# Side-chain choices in a minibinder for a TfoX/Sxy protein

The surface covered by this minibinder belongs to a TfoX/Sxy family protein from Actinomycetes. Its strands and loops present methionines and aromatic rings, along with exposed backbone and positively charged side chains. The 80-residue binder meets it with two helices.

Target sequence: MPYDEQLAERVRALVPSLPVAPVRERPMFGGLGFLTDGGHMAVCVAGSGEGLLVRVPAEDSPALRAQDGVGPMVMGGRASASWVVVATGLLTDYDALRAWCRRGDAVAAALPPKER

Starting binder: SRELREMILEDLSELDFMREHFEEMKRSQARRFEEAKKKSGEEAERVKRESERERRNLLREMAETMAKLMRLKEENRRQQ

Co-folded model of the target and the binder:
Amino acid sequence: MPYDEQLAERVRALVPSLPVAPVRERPMFGGLGFLTDGGHMAVCVAGSGEGLLVRVPAEDSPALRAQDGVGPMVMGGRASASWVVVATGLLTDYDALRAWCRRGDAVAAALPPKER
Amino acid sequence: SRELREMILEDLSELDFMREHFEEMKRSQARRFEEAKKKSGEEAERVKRESERERRNLLREMAETMAKLMRLKEENRRQQ
């Protein structure tokens, strides 16, 4: 519930500009997930001040996480190879936010649709 | 109630994500194990133990969310 509403509105506003735009919003893990038509989460807006979870290609994850303000997404005691957490300080600029959202959406949109 | 239905949707979405993450975790762990075997048996055993712990932790989280979901579904049924 207490996700970063201002960041969520900014993401929501830019989503239509993405090549294969996410089509659903779902509260998840105290944040707000943006899901593709195939059912895959592309990004998730975390709580206030907690940043944006972004799906990334596994081969890119180490280099991305070496950047200041980009950290691991840990679940089950292990950092995911497919996700990074991007600090809010890297998201103040519209073009920067859109680039991160586009990255997550591109990965998620390329995944095979989930079965019903 | 509307509030209960929203909480149910949240738990379902979280479980779906956790299942996806679990499958990715298993694939990653299998690759790590094969690479570790090339280095040494000691390294392979360390990776195996770490992998087992990681899977147990995620399965525990999924079970907790499932238990919460079941309680919410029962409460929602009673309110209808």

All structures and outcomes here are computed predictions, with no experiment to confirm them. Each design is made from, and compared with, the best so far, called the parent sequence.

## The glutamates of both helices

The first design carries E14L. Binder Glu14, in helix 1, rests against target Met28 and Phe29 and hydrogen-bonds to the Phe29 backbone. Predicted binding is greatly reduced. No reliable placement emerges, perhaps because leucine cannot supply that hydrogen bond.

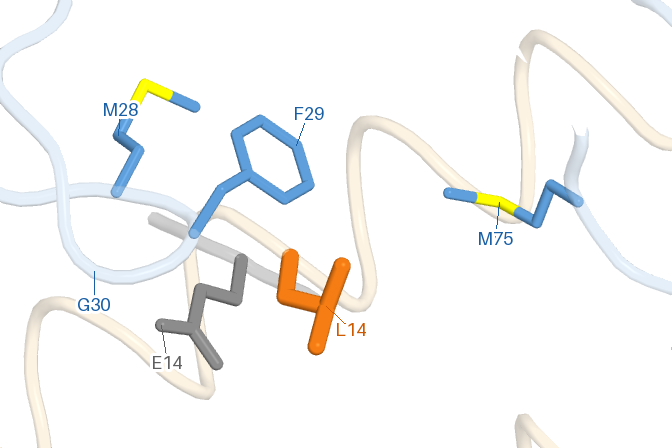
E14L near target Met28 and Phe29, with the old side chain gray, the new one orange and target residues blue. Each close-up shows one of several predicted models, with close polar atoms joined by dashes; only those that persist from model to model count as bonds in the text.

E20Y replaces a helix 1 glutamate that hydrogen-bonds to target His40 and forms salt bridges with Arg55 and Lys114. This design ranks worse. The binder sits differently, with its tyrosine against target Leu53 and Met73, suggesting that the charge pairs help position the helix.

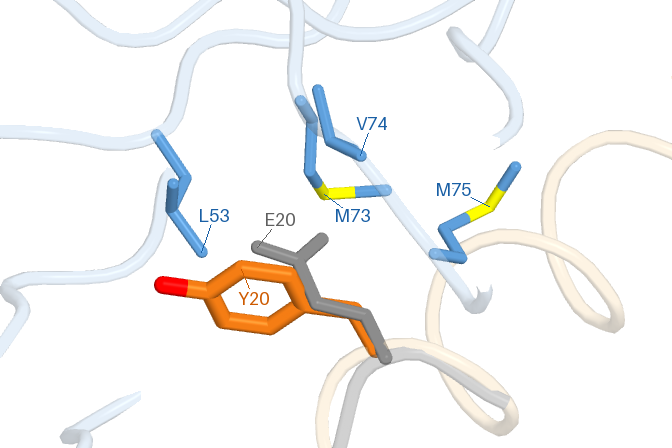
E20Y with target Leu53 and Met73, the old binder superimposed on the new pose.

In helix 2, E61M removes a glutamate that hydrogen-bonds to the backbone of target Gly76. The replacement is computed to be favorable and enters the parent sequence. Binder Met61 lies against target Met75, plausibly helping to bury this nonpolar side chain. Helix 1 adjusts too: its Ser13, Met18 and His21 gain contacts with target Arg26, Met75 and the Arg78 backbone, respectively, while its Glu20 releases target His40.

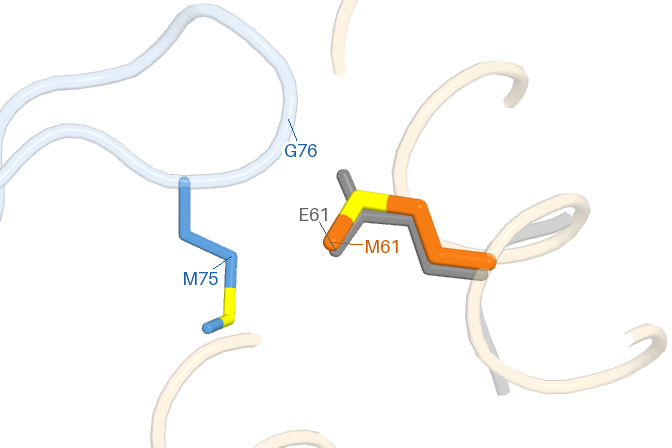
E61M beside target Met75 and Gly76.

## Along the face of helix 1

H21M alters a histidine that touches target Met75 and Ser80 and hydrogen-bonds to the backbone at Met75 and Arg78. Predicted binding is essentially unchanged, and the parent sequence keeps histidine. The methionine meets target Met75 and Trp83 while several other contacts shift, so nonpolar packing may offset the lost hydrogen bonds.

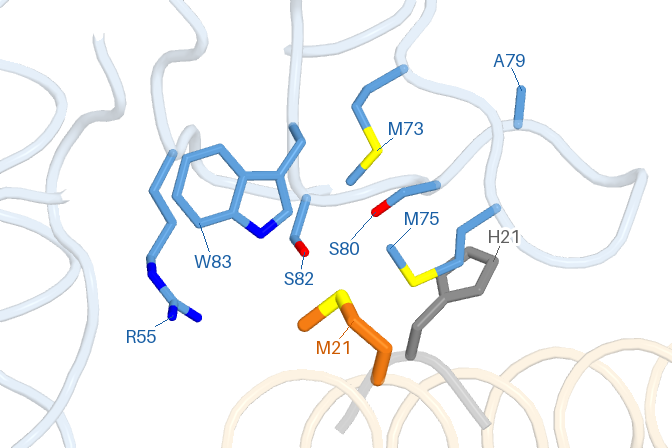
H21M among target Met75, Ser80 and Trp83.

E10W/F17W changes binder Glu10, which leans on target Pro27, and binder Phe17, which nestles among target Met28, Phe29, Met41, Met73, Met75 and Trp83. The pair is far inferior by the score. Both tryptophans keep those neighbors, and binder Trp17 also reaches target Leu53, but binder Ser13 loses its hydrogen bond to target Arg26. Crowding is possible, although neither replacement can be blamed individually.

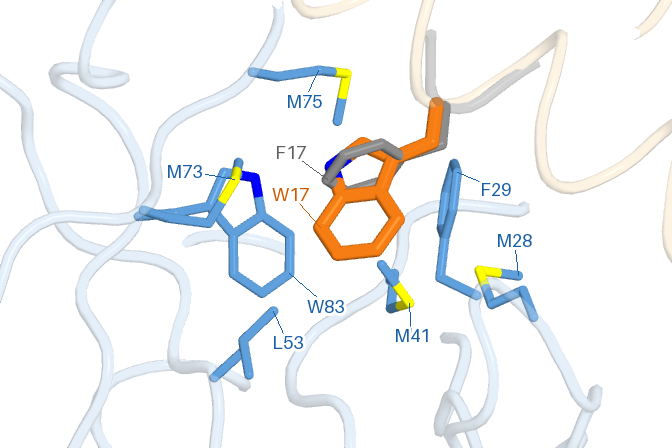
F17W amid target Phe29, Met41, Leu53, Met73 and Trp83.

E24K reverses the charge of a glutamate that hydrogen-bonds to target Ser80 and Ser82 and to the backbone of Ala81 and Ser82. It is predicted to diminish binding sharply. The complex has no dependable arrangement, probably because lysine cannot accept hydrogen bonds from this loop.

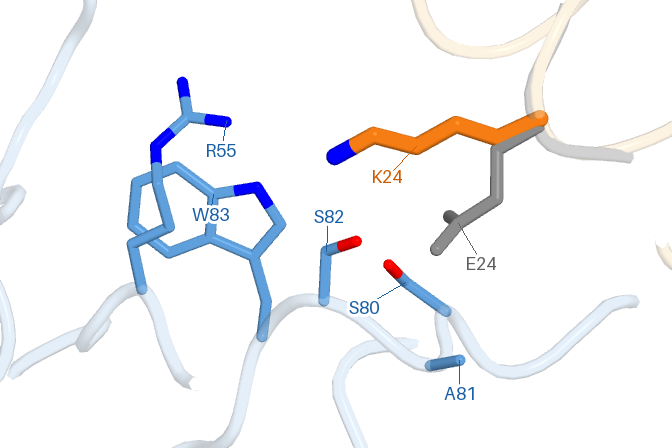
E24K overlaid on the earlier pose, near target Ser80, Ala81 and Ser82.

E14V puts valine in place of the glutamate bonded to the backbone of target Phe29. The design ranks far worse. Valine still touches target Met28 and Phe29, but the hydrogen bond disappears, as do some contacts of binder Met18 and His21. As with leucine, a nonpolar side chain seems insufficient here.

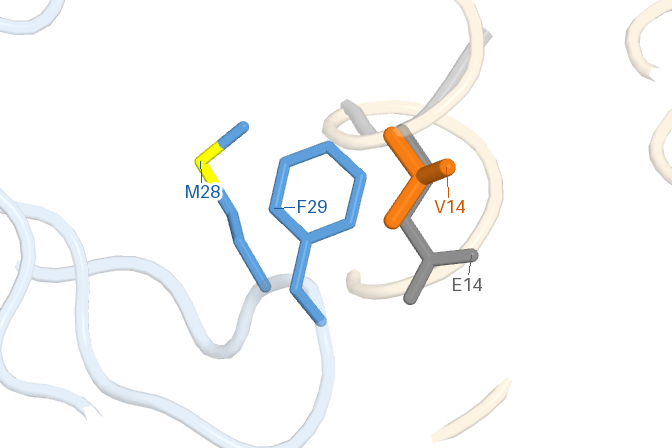
E14V against target Met28 and Phe29.

With E24S, serine takes over from the glutamate that engages the target's Ser80 to Ser82 loop. Predicted binding is reduced. The serine makes no lasting contact with the target; though polar, it is probably too short to reach.

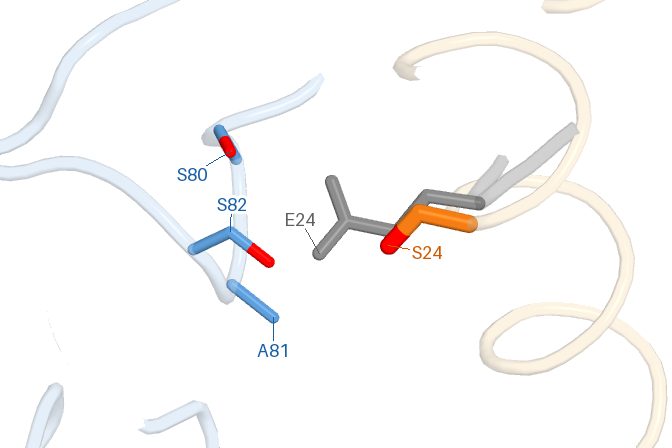
E24S with target Ser80, Ala81 and Ser82.

E10F places an aromatic ring where binder Glu10 meets target Pro27. The result is inferior by the score. Phenylalanine touches target Arg26 as well as Pro27, so the contacts alone do not explain the decline.

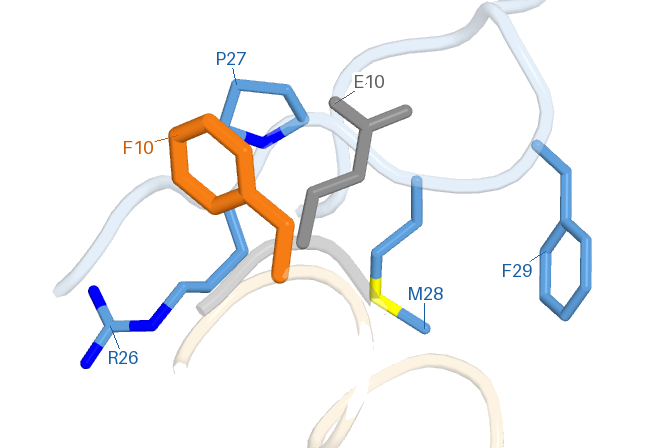
E10F beside target Arg26 and Pro27.

R32E replaces a binder arginine that lies against the similarly charged target Arg78. This is computed to be strongly unfavorable, and the parent sequence still carries only E61M. The binder cannot be placed with confidence. Simple electrostatics would suggest a benefit, and the result remains unexplained.

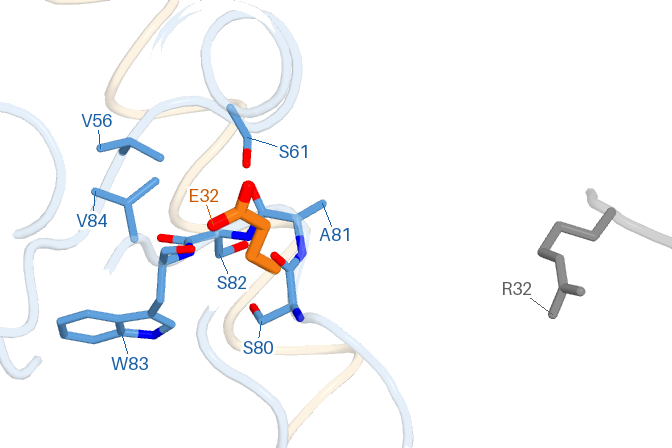
R32E overlaid on the earlier pose, with target Ser80, Ala81, Ser82 and Trp83.

## Helix 2 and the target's Met75 loop

L58I exchanges a leucine touching target Met75 for its isomer. Predicted binding is improved, and the replacement is carried forward. Isoleucine contacts both Met75 and Gly76 of the target, suggesting that branching nearer the backbone fits this loop more closely.

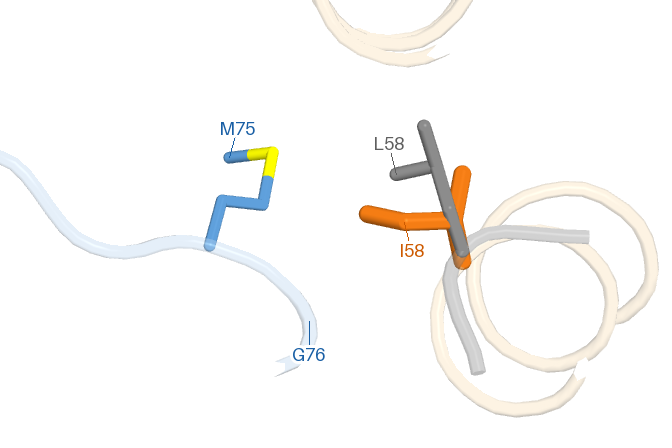
L58I against target Met75 and Gly76.

Next door, N57W enlarges an asparagine that rests on target Gly76. This design ranks worse. Tryptophan reaches target Met75 as well, and binder Glu10 picks up target Met28, but binder Met61 loses its contact with Met75. The large ring may be displacing a useful neighbor.

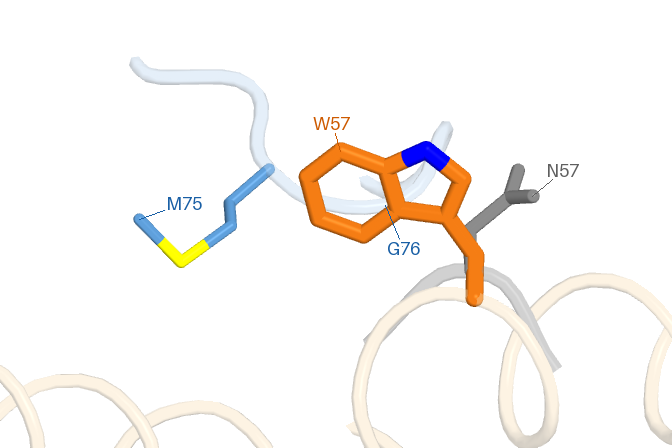
N57W near target Met75 and Gly76.

## Helix 1 around target Arg26 and Arg78

E10S/R32E combines replacements at binder Glu10, on target Pro27, and binder Arg32, beside target Arg78. The design is superior by the score and becomes the parent sequence. Binder Ser10 hydrogen-bonds to the Pro27 backbone, and binder Glu32 forms a salt bridge with Arg78. The binder's Ser28 and Gln29 also engage that arginine, and its Asn57 bonds to the backbone of target Gly76.

R32E fares very differently here than in the earlier design. Because both E10S and L58I are now present, the reversal cannot be assigned to any one replacement.

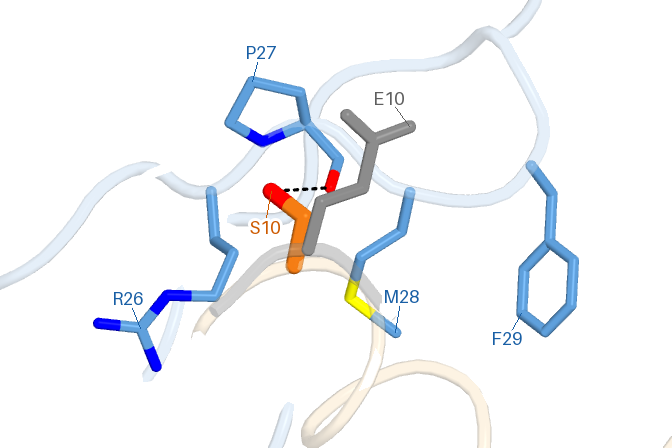
E10S beside target Arg26, Pro27 and Met28.

E14F substitutes a ring for the glutamate that contacts target Met28 and Phe29. It is computed to be unfavorable. Phenylalanine touches target Phe29 and Met75 without the backbone hydrogen bond, and binder Phe17 and Met18 lose contact with Phe29. Leucine, valine and phenylalanine all lack a hydrogen-bond acceptor in the side chain, their likely shared defect.

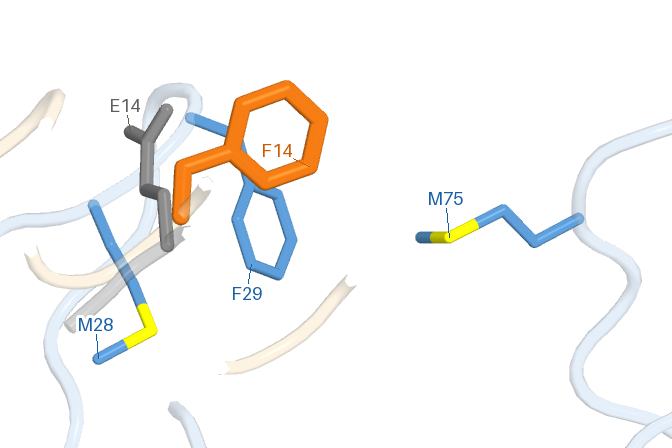
E14F with target Met28, Phe29 and Met75.

L9F changes a leucine lying against target Arg26. Predicted binding is reduced by a wide margin. No trustworthy pose is found, so poor accommodation of the larger ring is only a conjecture.

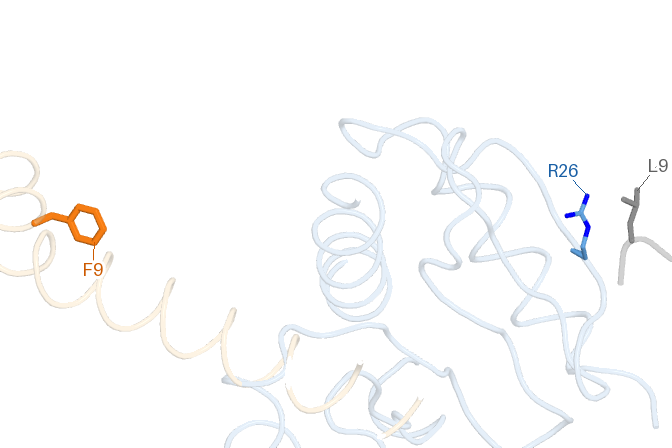
L9F overlaid on the earlier pose, beside target Arg26.

E32Q neutralizes the binder glutamate paired with target Arg78. The design ranks about level with the parent sequence, which retains glutamate. Glutamine hydrogen-bonds to the same arginine, implying that a neutral polar partner can suffice.

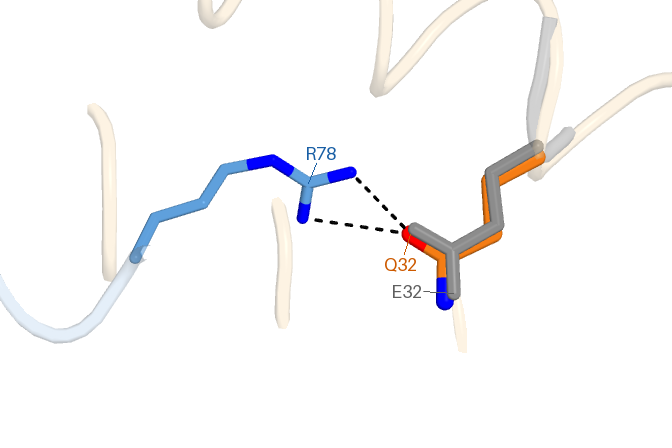
E32Q next to target Arg78.

## The interface as a whole

The best design carries E10S/R32E/L58I/E61M and ranks far better than the start.

Final binder: SRELREMILSDLSELDFMREHFEEMKRSQAREFEEAKKKSGEEAERVKRESERERRNILRMMAETMAKLMRLKEENRRQQ

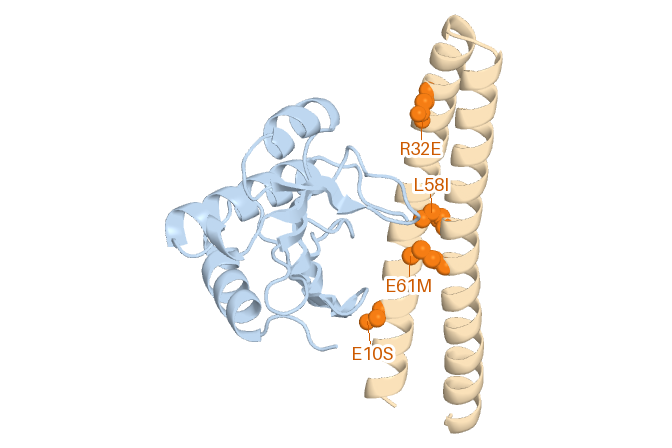
The final complex, with the target pale blue, the binder pale orange and side chains that differ from the start as orange spheres.

The predictions favor a nonpolar center, with binder Phe17 and Met18 against the target's methionines and aromatic rings, and binder Ile58 and Met61 covering target Met75. Binder position 21 accepts histidine or methionine about equally.

Around this center they favor binder glutamates: Glu14 for the backbone of target Phe29, Glu20 for target Arg55 and Lys114, and Glu24 for the target's Ser80 to Ser82 loop. Glutamate or glutamine at binder position 32 suits target Arg78, at least when binder Ser10 and Ile58 accompany it.

The predictions argue against nonpolar side chains at binder position 14, lysine or serine at 24, aromatic replacements at 9, 10, 20 and 57, and paired tryptophans at 10 and 17. Overall they favor moderately sized nonpolar side chains surrounded by polar groups that can reach their partners.